Biochemist: The target is a GTP cyclohydrolase from Burkholderiaceae, possibly just one domain, and the binder is a nanobody.

Target sequence: MLHIVISSYTPRSAELDARMPEHLAFLETYHRAGCFLLSGSKSTCDGGIVIAQTRTREELVEIMERDPLRRLGLLDYEIMGFAPNRRALALTEELFLSKGKMAQVLEHA

Starting nanobody: QVQLQESGGGLVQAGGSLRLSCAVSGITVSSAFMYWYRQAPGKQRELVAIILTSGTTGYADSAKGRFTISRDNTKNTVYLQMDNLKPEDTAVYYCNADRRTGSYWGQGTQVTVSS

Computed backbone of the complex, before any changes:
């Protein structure tokens, strides 16, 4: 099971701008751990999108609640799960078929 | 009062193994996300491994296949088993506990891998 996280920031403020580096470090941590497969800015530039691989939706909620922007009330998010039934040939099957031990089986090239 | 104390570091030859321990008091290790980070001289601190409250583990690319994070809830301790050590693994290794309400760090343990 993969999950899409769609996040939205509060309106721009000095506090949001000052805390953005901590948010980016949070994303990097979970990318390096293999929990976040892909992330980027929304085209509207008012939040982000993460493709995450966790055992359960509840596990992903626990991760997202540790986001520094979320802890400060500067970010809200929604999660939708999906089954990755189809993929481009360039993506490895292990990225979309892993169960419960996603970081141990993921290989980055 | 939450305290994390790392131990088990030392000098080891390349190809060798070490097991680091992080003894935790003041919180239950299963109630927090537990991390191992490392910092080499002149470099930024980087993630090595994480174990979530659920027991799910994650590893940085540099650690995959060589390092294993685990926890023992009866001893309230987190471990990092490091196998096939390389000179590039030389760093101070830090334990971190991250709860929704706050984050706690140990003082670190030195690992030195000689060629």
């Amino acid at each position: 099971m993969l999950h899409i996280v769609i996040s939205s920031y509060t309106p721009r403020s000095a506090e949001l701008d000052a805390r953005m580096p901590e948010h980016l470090a949070f994303l990097e941590t979970y990318h390096r751990a293999g929990c976040f497969l892909l992330s980027g800015s929304k085209s509207t530039c008012d939040g982000g999108i993460v493709i995450a691989q966790t055992r359960t939706r509840e596990e992903l909620v626990e991760i997202m609640e540790r986001d520094p922007l979320r802890r400060l009330g500067l970010l809200d998010y929604e999660i939708m799960g999906f089954a990755p039934n189809r993929r481009a040939l360039a993506l490895t099957e292990e990225l979309f078929l892993s169960k419960g031990k996603m970081a141990q089986v993921l290989e980055h090239a | 009062q939450v305290q994390l104390q790392e131990s088990g570091g030392g000098l080891v030859q390349a190809g060798g193994s070490l097991r680091l321990s992080c003894a935790v008091s003041g919180i239950t290790v299963s109630s927090a996300f537990m991390y191992w980070y490392r910092q080499a001289p002149g470099k930024q601190r980087e993630l090595v491994a994480i174990i979530l409250t659920s027991g799910t583990t994650g590893y940085a690319d540099s650690a995959k296949g060589r390092f294993t994070i685990s926890r023992d809830n009866t001893k309230n301790t987190v471990y990092l088993q490091m196998d096939n050590l390389k000179p590039e693994d030389t760093a101070v290794y830090y334990c971190n506990a991250d709860r929704r309400t706050g984050s706690y760090w140990g003082q670190g343990t030195q690992v030195t891998v000689s060629s």

Where is the site?

Structural biologist: It spans two helical stretches of the target, T29 to A33 and E59 to R71, plus loop residues C35 and Q53 to R55. Charged side chains surround the greasier Y30 and I63. Numbering is sequential along each chain, with no antibody scheme. All structures and binding outcomes here come from computation, not measurement.

Biochemist: Each design modifies the incumbent, the best so far. What does R99T do in the binder's CDR3?

Structural biologist: Computed binding is essentially unchanged, so the starting design stays. Position 99 hydrogen-bonds to the target's R71 through its backbone, which threonine does equally well. A new backbone hydrogen bond between binder Y59 and target A33 brings no evident benefit.

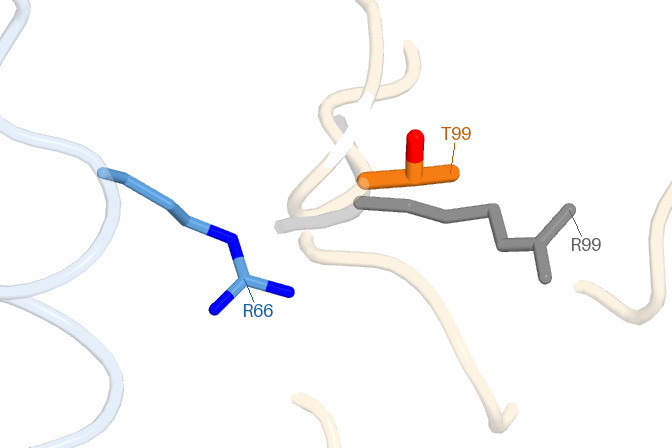
R99T with target R66; in close-ups the old side chain is gray, the new one orange and target residues blue. In every panel, a dashed line is a polar contact in that particular model; some don't hold up in repeat predictions, and the text doesn't count them.

Biochemist: What about F33I/G102F, in CDR1 and CDR3?

Structural biologist: Computed binding falls sharply. The binder's F33 rests against target Y30, E62, I63 and R66, while its G102 grazes R71. The variant has no reliable pose, and this design alone cannot tell us which mutation is responsible.

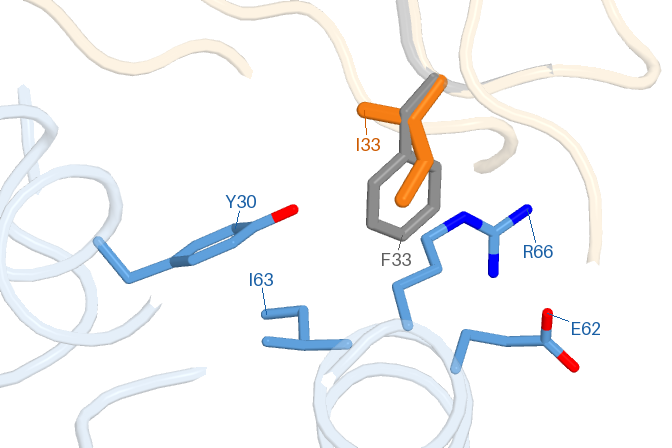
F33I laid onto the incumbent's pose, with target Y30, E62, I63 and R66.

Biochemist: And F33D?

Structural biologist: It sends computed binding far down, with no trustworthy placement. Aspartate would put a negative charge beside the target's I63 and acidic E62, probably a poor substitute for a hydrophobic ring.

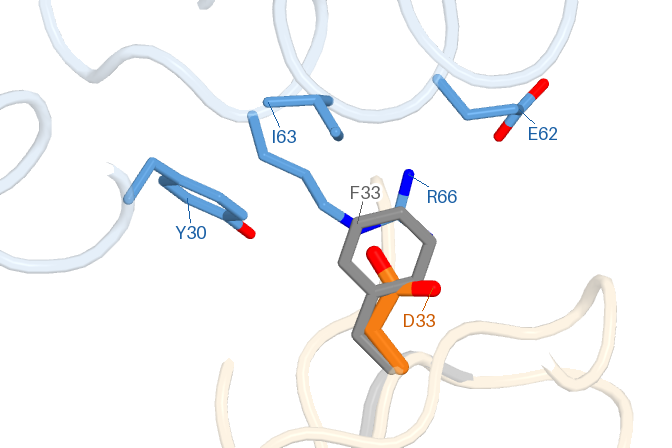
F33D laid onto the incumbent's pose, with target Y30, E62, I63 and R66.

Biochemist: How does L52Y fare in CDR2?

Structural biologist: Computed binding drops steeply. The leucine fits against the target's E59 and I63, whereas the tyrosine variant cannot be placed with confidence. I suspect the longer, rigid ring lacks room.

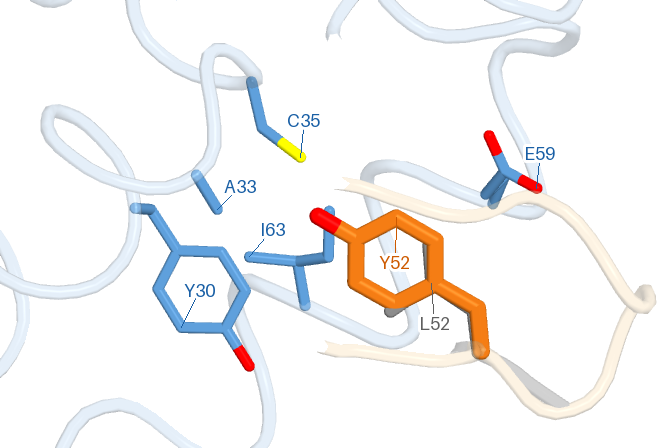
L52Y laid onto the incumbent's pose, with target Y30, A33, C35, E59 and I63.

Biochemist: What happens with S54H, in the same loop?

Structural biologist: There is a large fall in computed binding. Serine donates a hydrogen bond to the target's E59. No dependable pose emerges with histidine, which may be too bulky to reproduce that short-range bond.

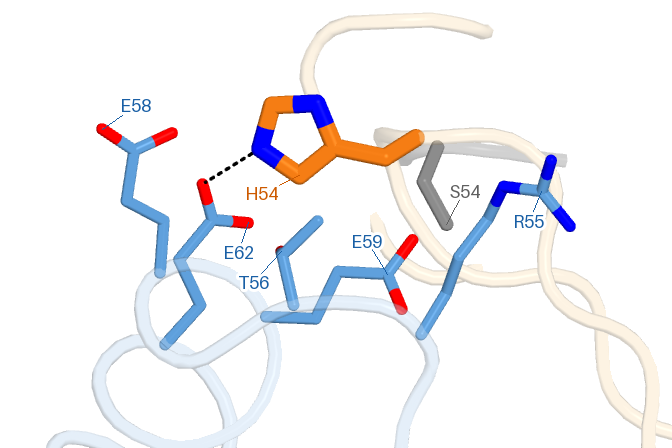
S54H with target R55, T56, E58, E59 and E62.

Biochemist: And F33I on its own?

Structural biologist: Computed binding goes up greatly, making this the incumbent. Isoleucine keeps the packing against target E62 and R66, gives up Y30 and I63, and the pose shifts. Binder T53 now lies against E62 and hydrogen-bonds to it. Binder R100 switches its salt bridge from E62 to E65 and escapes the like charge of R66.

The smaller hydrophobic side chain seems to let the surrounding loops settle better. This also points to G102F as the damaging half of the earlier pair.

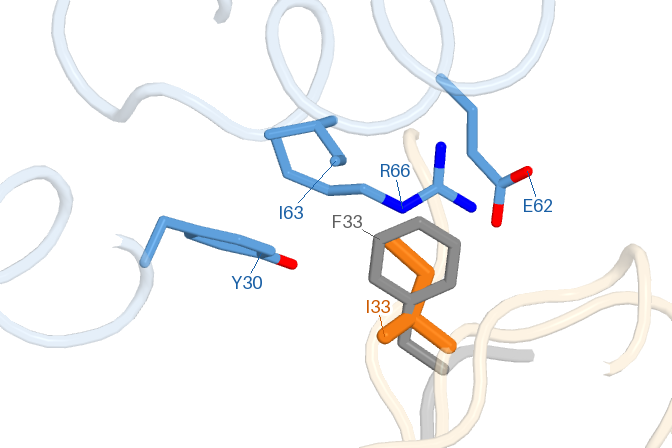
F33I with target Y30, E62, I63 and R66.

Biochemist: What does G102I give?

Structural biologist: Computed binding goes down a long way, and no convincing pose remains. The glycine only brushes the target's R71, so lost contacts hardly explain it. Since phenylalanine also seems harmful here, CDR3 may need glycine's small size or backbone freedom.

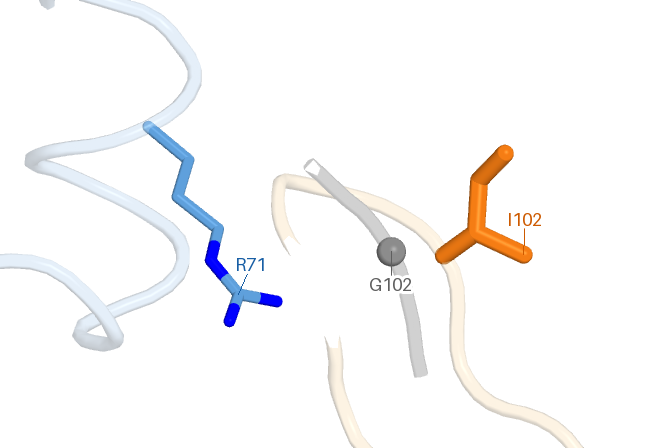
G102I with target R71.

Biochemist: Staying in CDR3, what about R100H?

Structural biologist: That lowers computed binding. Arginine lies along the target's E65 and forms a salt bridge with it. Histidine, shorter and mostly uncharged, merely skims R66 and R71, so the missing ion pair is the likely cost.

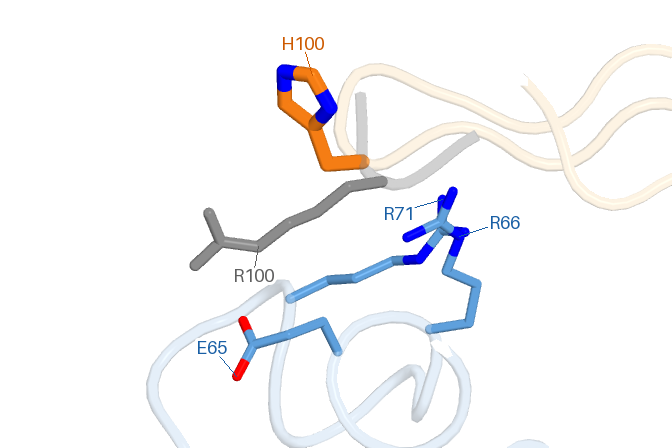
R100H with target E65, R66 and R71.

Biochemist: How does T53R/T56N turn out in CDR2?

Structural biologist: Computed binding declines heavily, leaving no credible pose. The binder's T53 hydrogen-bonds to target E62 through both backbone and side chain, and its T56 bonds to R55 and E59. Arginine might seem a match for these acids, but the network may depend on short hydroxyl side chains. I can't separate the two mutations' effects.

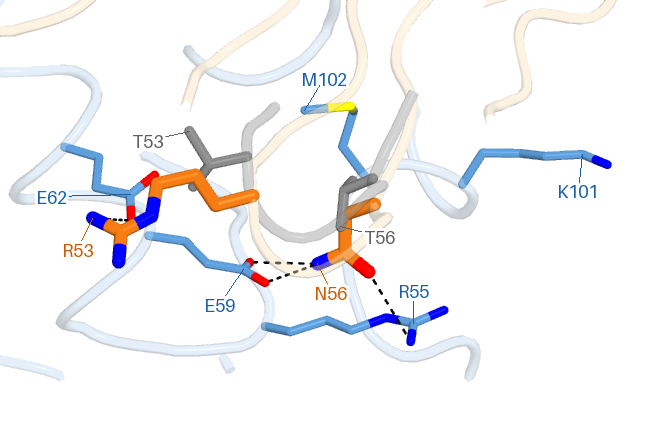
T53R/T56N with target R55, E59, E62, K101 and M102.

Biochemist: And the binder's Y59Q?

Structural biologist: Computed binding holds level, and the incumbent stays. Tyrosine makes only glancing contact with target R32, A33 and G100 to M102, and glutamine still brushes R32, A33 and K101. Binder R100 edges toward target R66, with no apparent penalty overall.

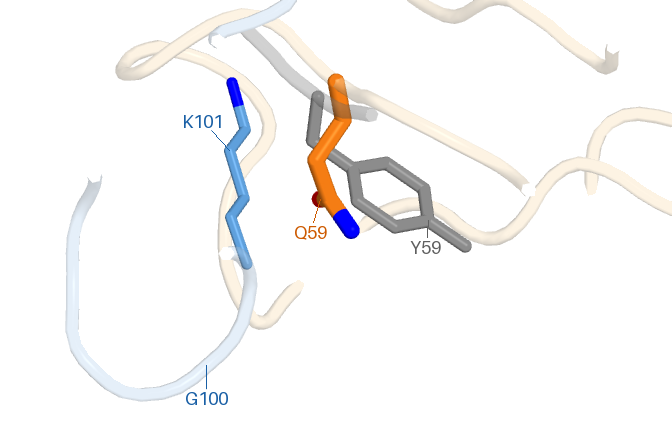
Y59Q with target G100 and K101.

Biochemist: What comes of Y35F/S103R, in CDR1 and CDR3?

Structural biologist: Computed binding rises, and both mutations are carried forward. The binder's Y35 sits against target T29 and Y30 and hydrogen-bonds to Y30; phenylalanine keeps only the T29 contact. Position 103 just grazes R71 as either serine or arginine, and binder L47 loses touch with T29. These contacts don't explain the gain, and neither mutation can claim it alone.

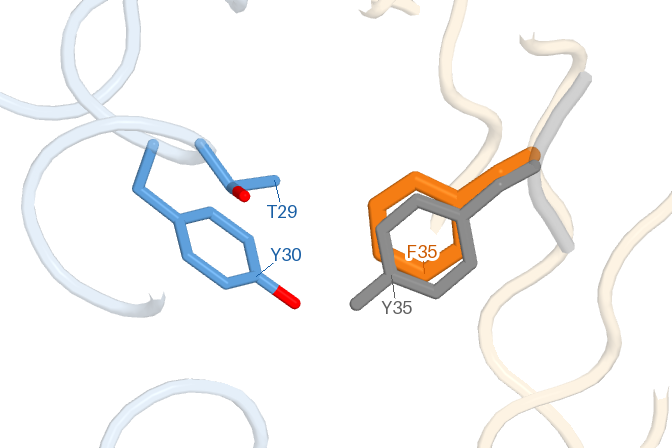
Y35F with target T29 and Y30.

Biochemist: What about Y59A in the binder?

Structural biologist: It leaves computed binding about where it was, so it isn't kept. Alanine still skims target R32 and A33 but no longer reaches K101, and the binder's framework E46 gains a salt bridge to R32. With tyrosine, glutamine and alanine all comparable, this side chain appears to matter little.

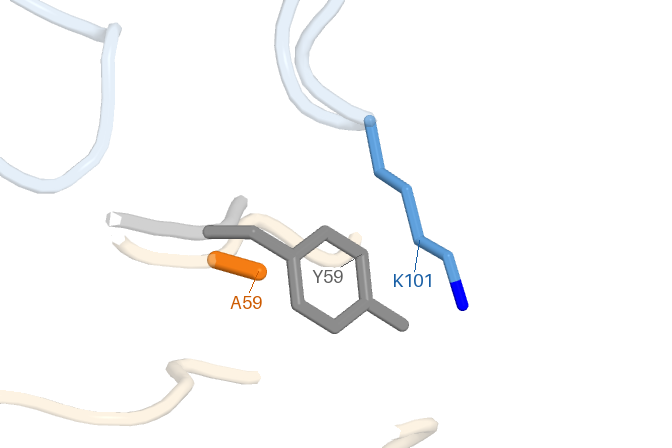
Y59A with target K101.

Biochemist: And I33G, back in CDR1?

Structural biologist: Down goes computed binding, by a wide margin. In the incumbent, isoleucine nestles against the target's E62, I63 and R66; with glycine the pose becomes unreliable. Although trimming phenylalanine helps, removing the side chain altogether probably leaves a gap and loosens the loop.

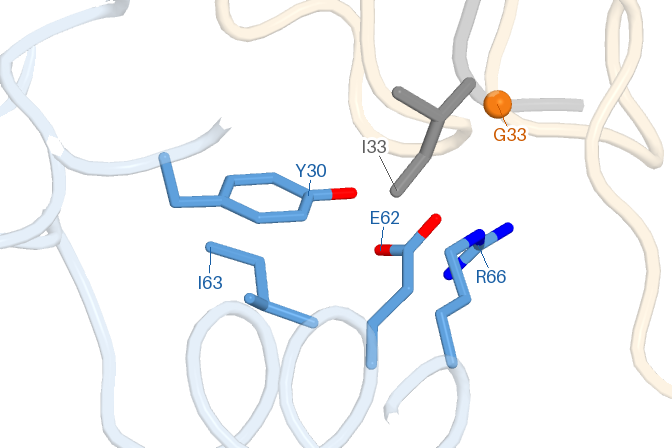
I33G with target Y30, E62, I63 and R66.

Biochemist: What does G58Y do in CDR2?

Structural biologist: Computed binding goes up, and this design takes over as incumbent. Where glycine scarcely reaches the target's A33, tyrosine packs against both A33 and C35. Binder L47 regains target T29, and binder T56 regains a hydrogen bond to R55. The ring plausibly covers a small nonpolar patch that was going unused.

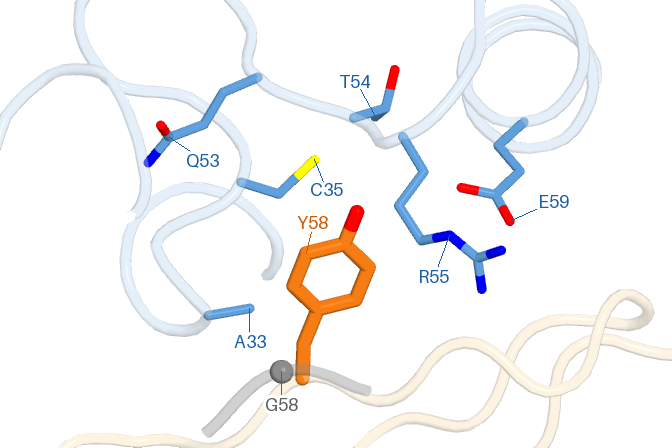
G58Y with target A33, C35, Q53, T54, R55 and E59.

Biochemist: And the reversion F35Y?

Structural biologist: There is no real change in computed binding, so phenylalanine stays. It now contacts only Y30 on the target, while tyrosine adds T29 and the hydrogen bond to Y30. Meanwhile binder I33 loses I63, and binder T56 loses its bond to R55. Either ring seems to serve. That hints that S103R contributed to the earlier gain, though G58Y has since changed the background.

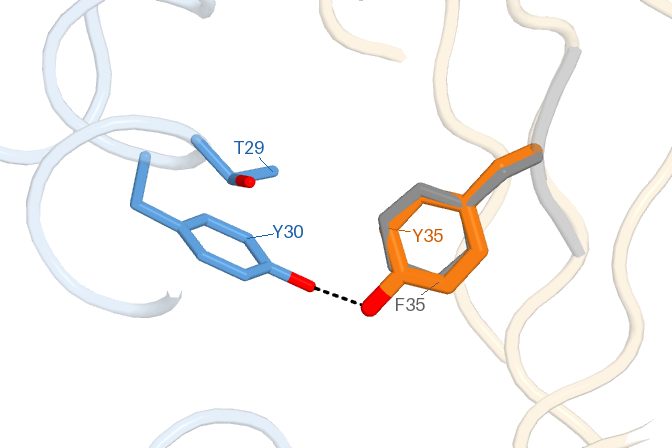
F35Y with target T29 and Y30.

Biochemist: How does T53S/S54H fare in CDR2?

Structural biologist: Computed binding goes down. Serine at 53 preserves both hydrogen bonds to the target's E62 but loses threonine's packing. Histidine at 54 gives up the hydrogen bond and packing with E59, only brushing E59 and E62. Given its earlier showing alone, S54H is the likelier cause, but T53S may share the blame.

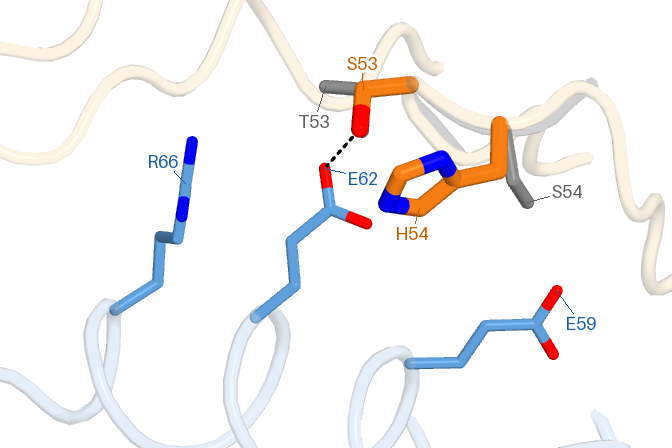
T53S/S54H with target E59, E62 and R66.

Biochemist: Which design is best overall?

Structural biologist: The one carrying F33I/Y35F/G58Y/S103R. Its computed binding is far above the start's, and its interface is predicted with confidence.

Final nanobody: QVQLQESGGGLVQAGGSLRLSCAVSGITVSSAIMFWYRQAPGKQRELVAIILTSGTTYYADSAKGRFTISRDNTKNTVYLQMDNLKPEDTAVYYCNADRRTGRYWGQGTQVTVSS

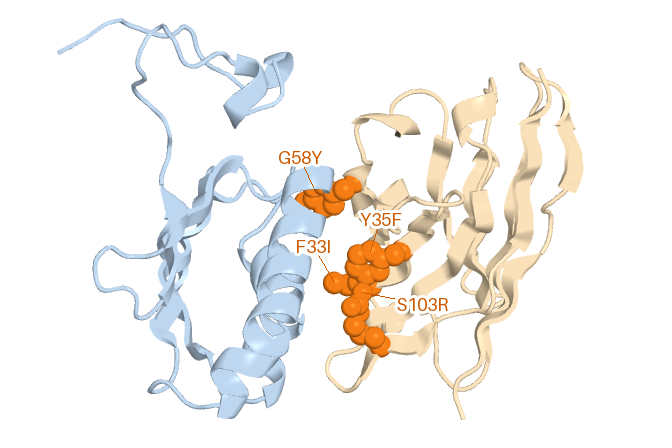
The final complex, with the target pale blue, the binder pale orange and side chains that differ from the start as orange spheres.

Biochemist: So what does this target want from a binder?

Structural biologist: The predictions favor a snug hydrophobic core. That means isoleucine at binder position 33 against target E62, I63 and R66, leucine at 52 against E59 and I63, either aromatic ring at 35 against Y30, and tyrosine at 58 over A33 and C35. Binder L47 and I50 add packing, though neither is varied here.

Around that core, they favor short hydroxyl side chains at binder positions 53, 54 and 56 for the target's E62, E59 and R55. In CDR3, R100 pairs with target E65, and the unvaried D98 with R71. Binder positions 59 and 99 look tolerant, and R103 is retained without a clear role.

The predictions argue against aspartate or glycine at binder position 33, tyrosine at 52, histidine at 54 or 100, the T53R/T56N pair, and bulky replacements for G102.